Q: An arginine on a helix sits in the middle of this site, with a leucine and an isoleucine nearby. The target is a carrier domain-containing protein from Bacillales, and the binder is a nanobody, numbered sequentially rather than by an antibody scheme.

Target: MEKLNNRAGQTILRQVIGVISEQLSQSVVLPEDNFIEIGGDSLAAMKIKTELEAQLSTIVSIESIMLAETIGEFANDLEERVQP

Starting nanobody: EVQLVESGGGVVQPGGSLRLSCAASGFTFREYFMYWYRQAAGIERELIASIPSPRYTSYVDSVKGRFTISRDNSENTMYLQMNSLRAEDTGLYYCAADHVGPRPNYGKPVIDYWGQGTLVTVSS

Folding the sequences together gives this model.
């Protein structure tokens, strides 16, 4: 079974940024960015949630994506749930 | 032309400290996740610390509490402060850069650029 997370590699953060970048058509998304401020909305959040749940086999809430102060905060919270 | 140039390696006794630097040029530094890897003889290169941005850091357990990664985006430079050095820390230390953006493989960093490495030797 393949592990999707690497403690030092920030694998979850990279996956989150990759999915957000793709769904928002942004070539650069940084951990300090705010999802809404860079153009995120609830439709995009639903698509991002669906994709992340598929990749990580864990539950992702739309609220956690929409309400996090930064994308890095969202990713850190998610990593703690997935990290064994 | 992209360059990552490590410096600060040397010979130190167990318990000692070293500070490594990685000077970057030829790319937009703030758009890259930056990493330190190390390679001991006969072992694959291993990721030891990451710094996606100045406030987001991560470490492997073997260095946590002893090593501190940092970056200065205005100077295009990443650092590794290594304290309480041990013999098992001996190896070549590489900086590495990974562009933020969509990636087709979700298992580990996809490194775009590597430095040449700086040697750290911890011995009595």
């Amino acid at each position: 079974m393949e592990k999707l997370n690497n403690r030092a590699g920030q694998t979850i953060l990279r996956q989150v940024i990759g999915v957000i970048s793709e769904q928002l058509s942004q070539s650069v998304v940084l951990p300090e960015d705010n999802f809404i401020e860079i153009g995120g909305d609830s439709l995009a959040a639903m698509k991002i949630k669906t994709e992340l749940e598929a990749q990580l086999s864990t539950i992702v809430s739309i609220e956690s994506i929409m309400l996090a102060e930064t994308i890095g905060e969202f990713a850190n919270d998610l990593e703690e749930r997935v990290q064994p | 032309e992209v360059q990552l140039v490590e410096s600060g390696g040397g010979v130190v006794q167990p318990g000692g400290s070293l500070r490594l630097s990685c000077a970057a040029s030829g790319f937009t530094f703030r758009e890259y996740f930056m990493y330190w890897y190390r390679q001991a003889a006969g072992i694959e290169r291993e990721l030891i610390a990451s710094i996606p941005s100045p406030r987001y850091t991560s470490y492997v357990d073997s260095v946590k509490g002893r090593f501190t990664i940092s970056r200065d985006n205005s100077e295009n430079t990443m650092y590794l402060q290594m304290n309480s050095l041990r013999a098992e820390d001996t190896g070549l230390y590489y900086c590495a850069a990974d562009h933020v953006g969509p990636r087709p493989n979700y298992g580990k960093p996809v490194i775009d650029y590597w430095g040449q490495g700086t040697l750290v030797t911890v011995s009595s």

How do they meet?

A: All structures and binding outcomes here come from computation, and none is measured. That arginine, target R14, forms a salt bridge with D98 in the binder's CDR3. In CDR1, F33 lies against target L13, R14, I17 and P31, while CDR2 reaches from target R7 and A8 across to E32 and G72.

Q: Binder S53, in CDR2, touches target P31 and hydrogen-bonds to E32. What does S53W do?

A: It ranks about the same and is not kept. The tryptophan meets target P31, G72 and E73, and the pose shifts, moving binder Y56 toward target L13 and E79. The new contacts may merely offset those lost.

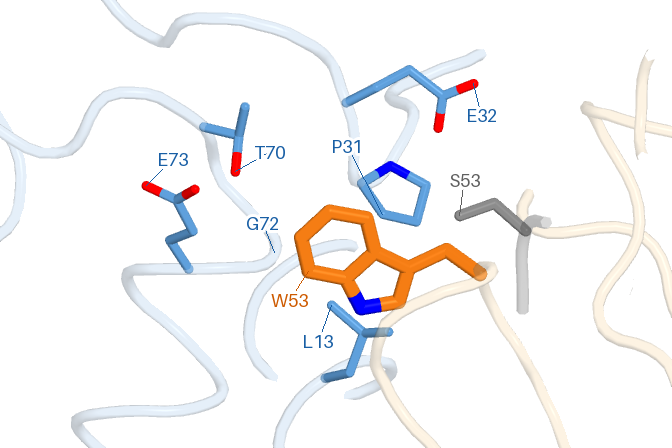
S53W, with the old side chain gray, the new one orange, and target residues including P31, E32 and G72 blue. These views use one predicted model apiece and draw its polar contacts as dashes; the discussion ignores those that don't recur across predictions.

Q: Nearby, binder Y56 rests on target P31 and G72 and hydrogen-bonds to T70. What about Y56G?

A: The ranking hardly moves, so the start remains the best design so far. Glycine makes no lasting contact, which suggests the tyrosine contributes little on balance.

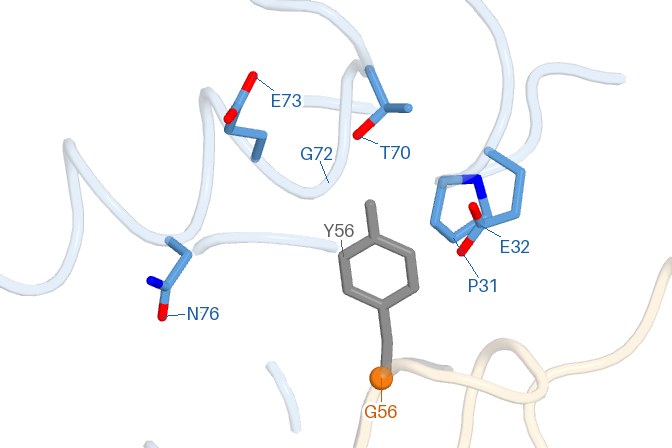
Y56G beside target P31, T70 and G72.

Q: Binder Y35, in CDR1, lies against target G9, and binder D98 pairs with target R14. How does Y35N+D98G fare?

A: It ranks far worse and is dropped. No reliable pose emerges, so the new contacts are unknown. Losing the ring, the salt bridge or both could be responsible.

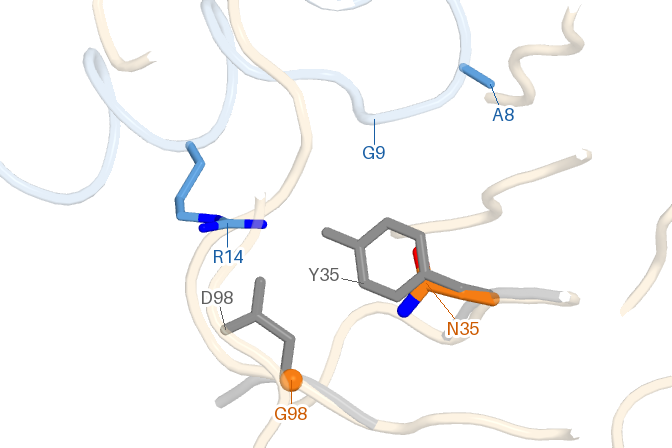
Y35N+D98G laid onto the earlier design's pose, with target A8, G9 and R14.

Q: Binder Y59, in CDR2, only grazes target A8. And Y59I?

A: The modelled interaction is essentially unchanged, and tyrosine stays. Isoleucine brushes the same alanine, so this position seems peripheral.

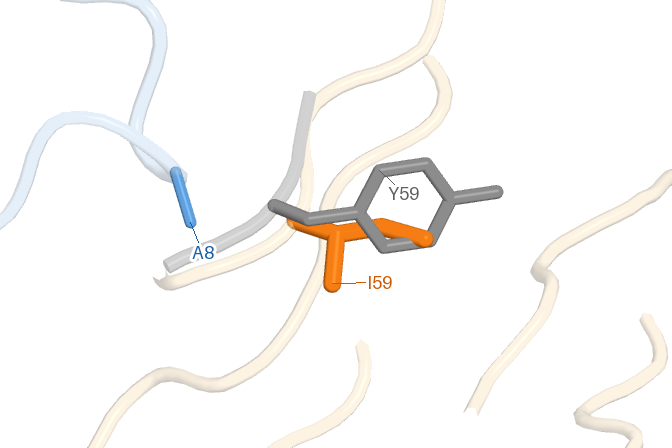
Y59I next to target A8.

Q: Binder S50, also in CDR2, hydrogen-bonds to the backbone of target A8. What happens with S50D?

A: It comes out level with the start and is set aside. Aspartate touches target G9 and Q10 and bonds to the Q10 backbone, while binder S58 loses its hold on target R7 and A8. It looks like an even trade.

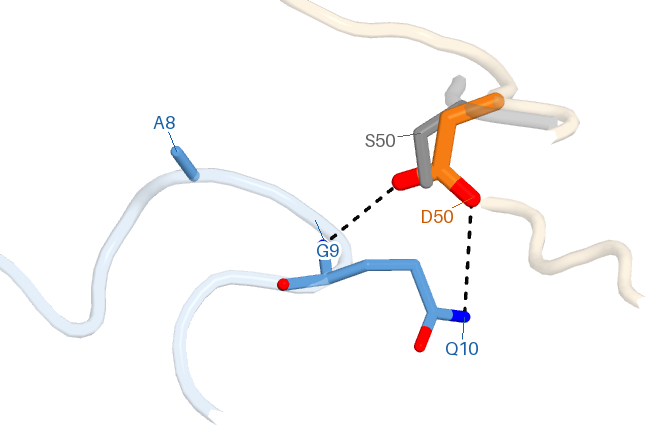
S50D with target A8, G9 and Q10.

Q: Binder F33 covers target L13, R14, I17 and P31. What comes of F33I?

A: The design ranks about the same, and F33 is retained. Isoleucine only skims target R14 and I17, so the contacts don't explain why so little changes.

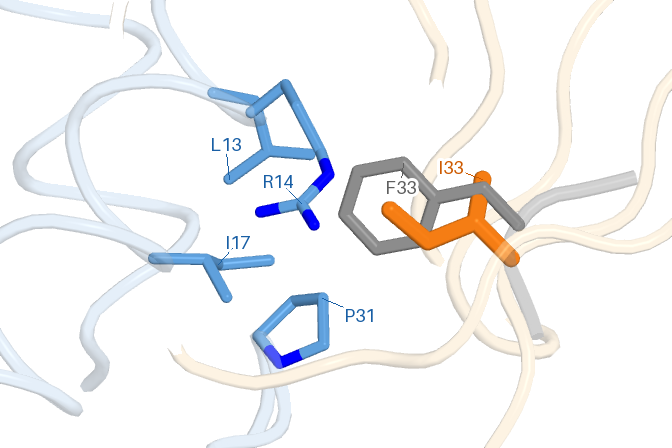
F33I among target L13, R14, I17 and P31.

Q: Binder P52, in CDR2, sits on target Q10 and L13. How about P52D?

A: It underperforms in silico and is discarded. Its pose is uncertain, but a charge beside the target's leucine is plausibly costly, and proline may also help shape the loop.

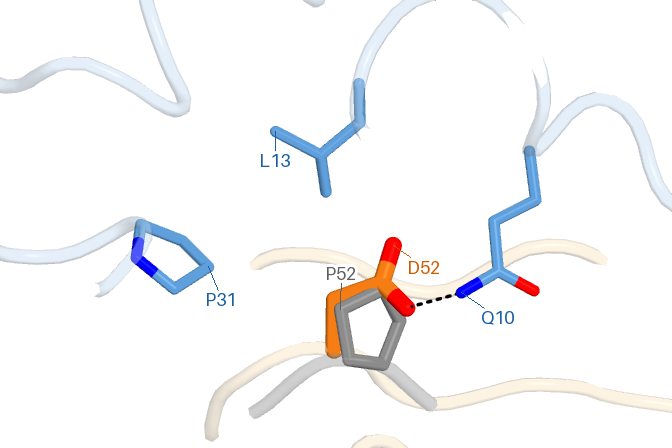
P52D near target Q10, L13 and P31.

Q: Back at binder Y56, with its contacts to target P31, T70 and G72, what does Y56M give?

A: It ranks far better and becomes the best design so far. Methionine keeps target P31 and G72 and adds L13. In CDR3, V100 gains contact with target I17 and the backbone of binder G101 bonds to target R14, although binder S53 loses its bond to target E32. A flexible, nonpolar chain probably fits this patch better than a rigid ring, while glycine leaves it empty.

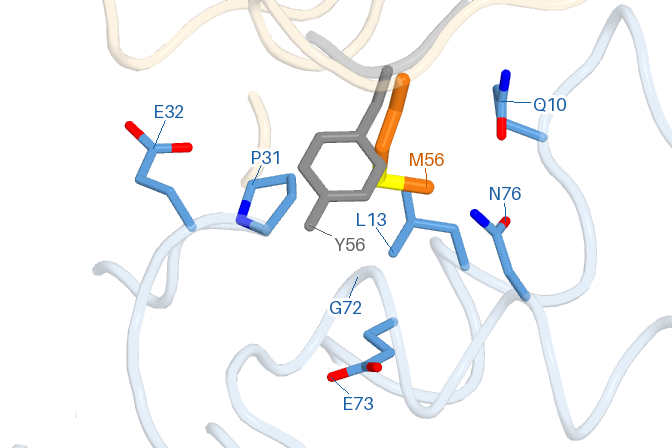
Y56M with target L13, P31 and G72.

Q: Binder M56 now contacts target L13, P31 and G72, and R30 in CDR1 just brushes target L30. What of R30S+M56Y?

A: It is far inferior by the score, so the Y56M design stands. Serine still brushes target L30, but tyrosine misses L13, the pose shifts, and binder V100 leaves target I17. Undoing Y56M is the likely cause, though R30S is not tested alone.

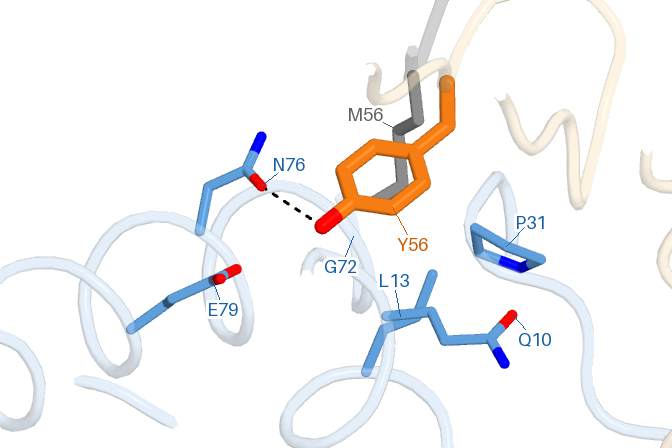
M56Y facing target L13, P31 and G72.

Q: Binder S58, in CDR2, hydrogen-bonds to the backbone of target R7. How does S58E compare?

A: It is computed to be favorable, making Y56M+S58E the best design so far. Glutamate lies along target R7, and binder M56 loses contact with target P31. Attraction to the arginine may help, but no salt bridge appears and the like-charged target E79 is close, so the explanation is tentative.

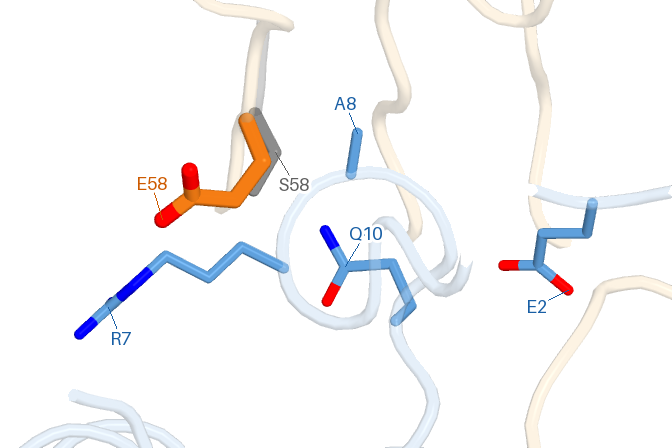
S58E beside target R7, A8 and Q10.

Q: With binder M56 on target L13 and G72, and binder E58 on target R7, what does M56Q+E58D do?

A: The modelled interaction gets weaker, and neither mutation is kept. Glutamine hydrogen-bonds to target N76 and the G72 backbone but lacks the L13 contact. Aspartate touches target R7 and A8, still near E79. Polar bonds may be a poor substitute for nonpolar contact here, though either mutation could be responsible.

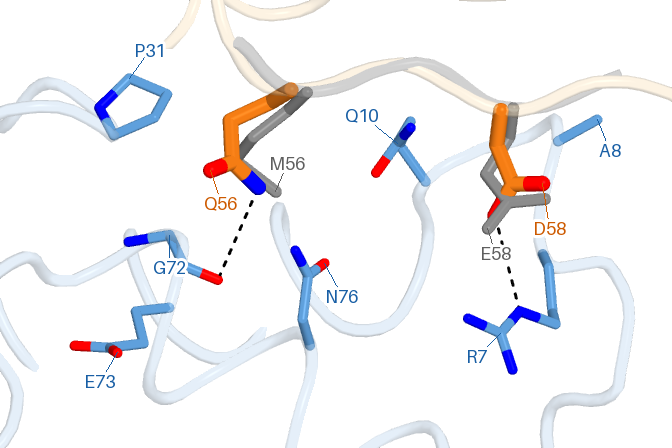
M56Q+E58D with target R7, A8, G72 and N76.

Q: And M56N alone, at that same spot on target L13 and G72?

A: It ranks worse, so methionine stays. Asparagine only grazes target P31 and G72, and is probably too short and polar to settle against the leucine.

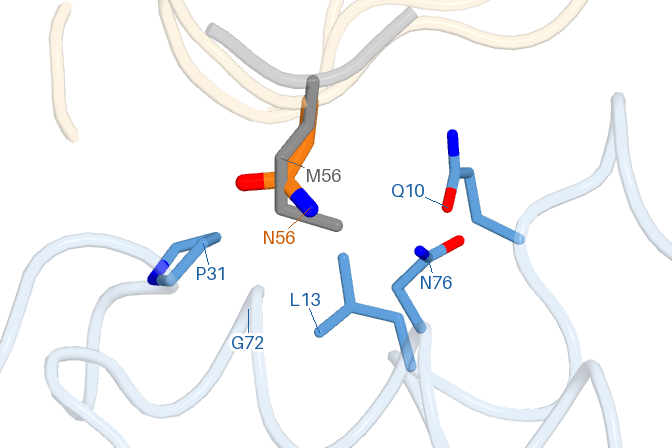
M56N near target L13, P31 and G72.

Q: Binder S50 now hydrogen-bonds to target Q10 as well as the A8 backbone, and P109 in CDR3 rests on target G9. What about S50Y+P109V?

A: It is computed to be strongly unfavorable and is rejected. Both new residues touch target Q10 in a shifted pose. The serine's bonds are gone, and binder L47, P52 and E58 lose target A8, Q10 and R7, respectively. Tyrosine may be too bulky where serine and aspartate fit, but losing the proline could matter too.

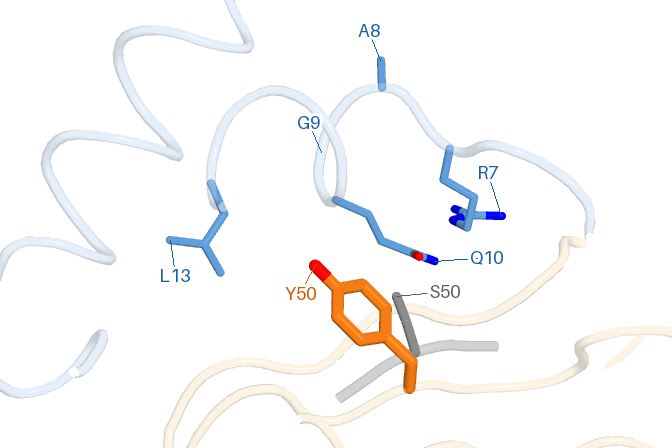
S50Y with target A8, G9 and Q10.

Q: Binder Y106, in CDR3, touches target Q15. Where does Y106Q land?

A: About level with the best design so far, which stays as it is. Glutamine finds no stable partner, suggesting that this contact is dispensable.

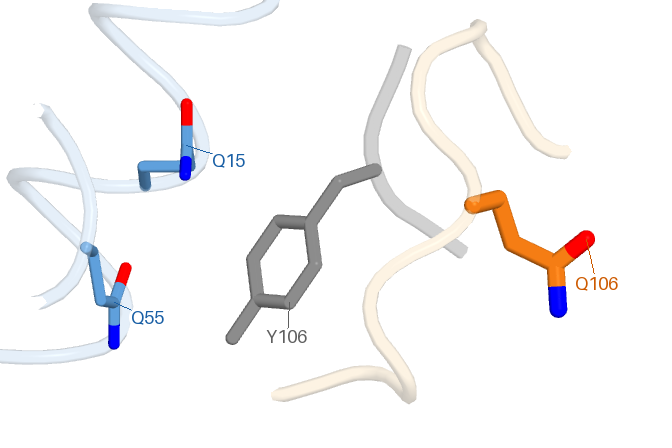
Y106Q near target Q15 and Q55.

Q: Binder E58 lies on target R7, while P102 in CDR3 now only skims target S21 and S27. How does E58S+P102V do?

A: It is inferior by the score and is not adopted. Serine regains its bond to the target R7 backbone, valine contacts target S21, and binder P109 leaves target G9. Reversing S58E could account for the drop, leaving the valine's role unclear.

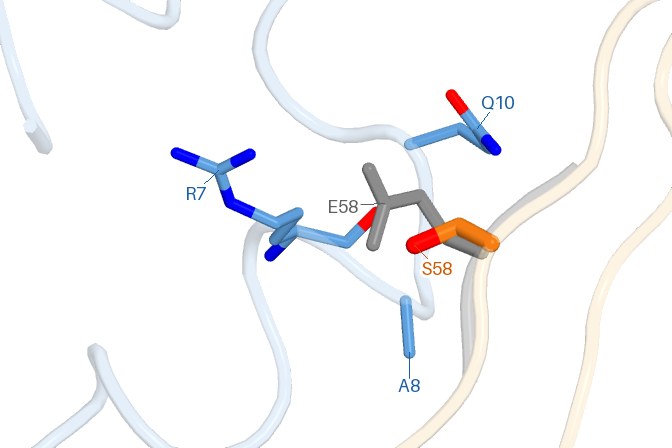
E58S alongside target R7, A8 and Q10.

Q: What about M56Y+P102V, which changes that same proline along with the methionine on target L13 and G72?

A: This design underperforms in silico and is also dropped. Tyrosine returns to target P31, T70 and G72 without L13, and valine hardly reaches target S27. Backbone bonds from binder H99, V100 and G101 to target R14 give way to one from binder K108. The result fits a preference for methionine, without isolating it.

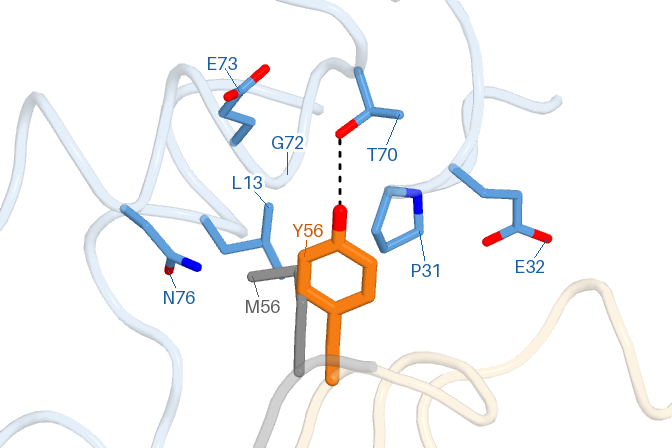
M56Y among target L13, P31, T70 and G72.

Q: Binder Y35 now makes only light contact with target A8 and G9. What does Y35N do by itself?

A: The modelled interaction gets much weaker, so Y35 stays. Asparagine has no lasting contact, the pose shifts, binder S50 loses its bonds to target A8 and Q10, and binder E58 leaves target R7. The ring may support the arrangement of its neighbors. This mutation could also be enough to explain Y35N+D98G, so the worth of the D98 salt bridge remains open.

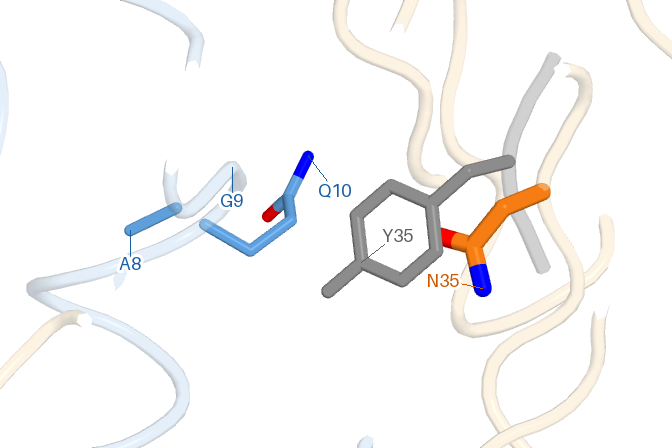
Y35N next to target A8, G9 and Q10.

Q: In CDR3, R103 lies against the like-charged target R14, and binder N105 has no regular contact. What happens with R103A+N105Q?

A: It outperforms the best design so far in silico, and both mutations are kept. Binder A103 makes a backbone-to-backbone hydrogen bond with target G18, while binder Q105 has no steady partner. Binder V100 settles against target R14, and binder P102 against target S21 and E22, although the backbone bonds from binder residues 99 to 101 to that arginine disappear. Relief of charge repulsion is a plausible reason, but neither mutation is tested separately.

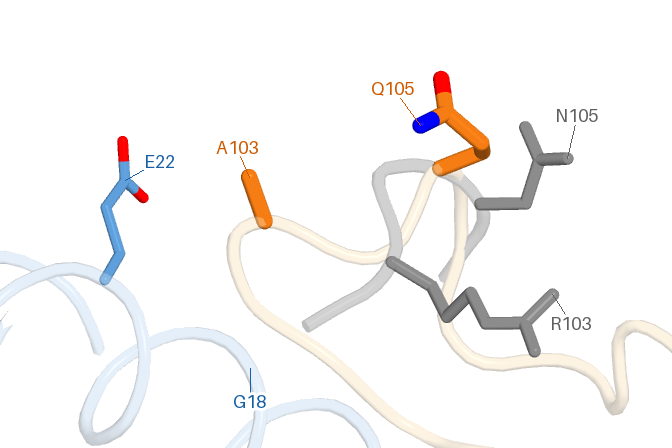
R103A+N105Q with target G18 and E22, the old binder laid onto the new pose.

Q: Which design is best overall?

A: Y56M+S58E+R103A+N105Q. It ranks far better than the start, and its interface is predicted with confidence.

Final nanobody: EVQLVESGGGVVQPGGSLRLSCAASGFTFREYFMYWYRQAAGIERELIASIPSPRMTEYVDSVKGRFTISRDNSENTMYLQMNSLRAEDTGLYYCAADHVGPAPQYGKPVIDYWGQGTLVTVSS

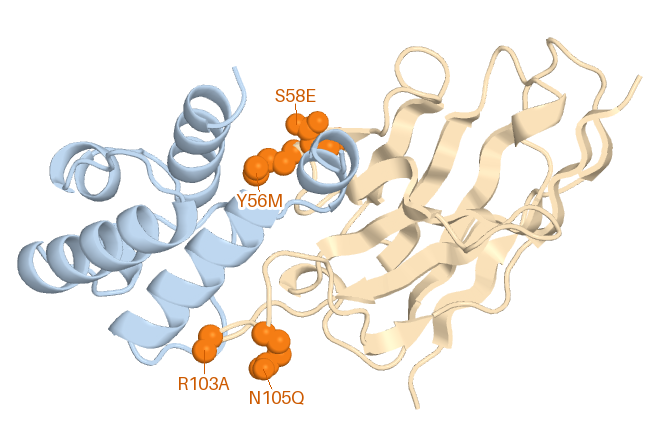
The whole final complex, with the target pale blue, the binder pale orange, and side chains that differ from the start as orange spheres.

Q: So what does this target want from a binder?

A: The predictions most clearly favor a flexible, nonpolar methionine at binder position 56, against target L13 and G72, and keeping the tyrosine at binder position 35, near target G9. They also favor binder P52 on target Q10 and L13, and binder E58 along target R7. A small polar residue appears to suit binder position 50. CDR3 fares better with A103 and Q105 together, perhaps because no arginine at 103 crowds target R14. Binder D98 keeps its salt bridge there, though its separate contribution is unknown.

The mutations tried at binder positions 33, 53, 59 and 106 make little computed difference. The predictions argue against asparagine at binder position 35, aspartate at 52, and tyrosine or a short polar chain at 56, and, less certainly, against bulk at 50.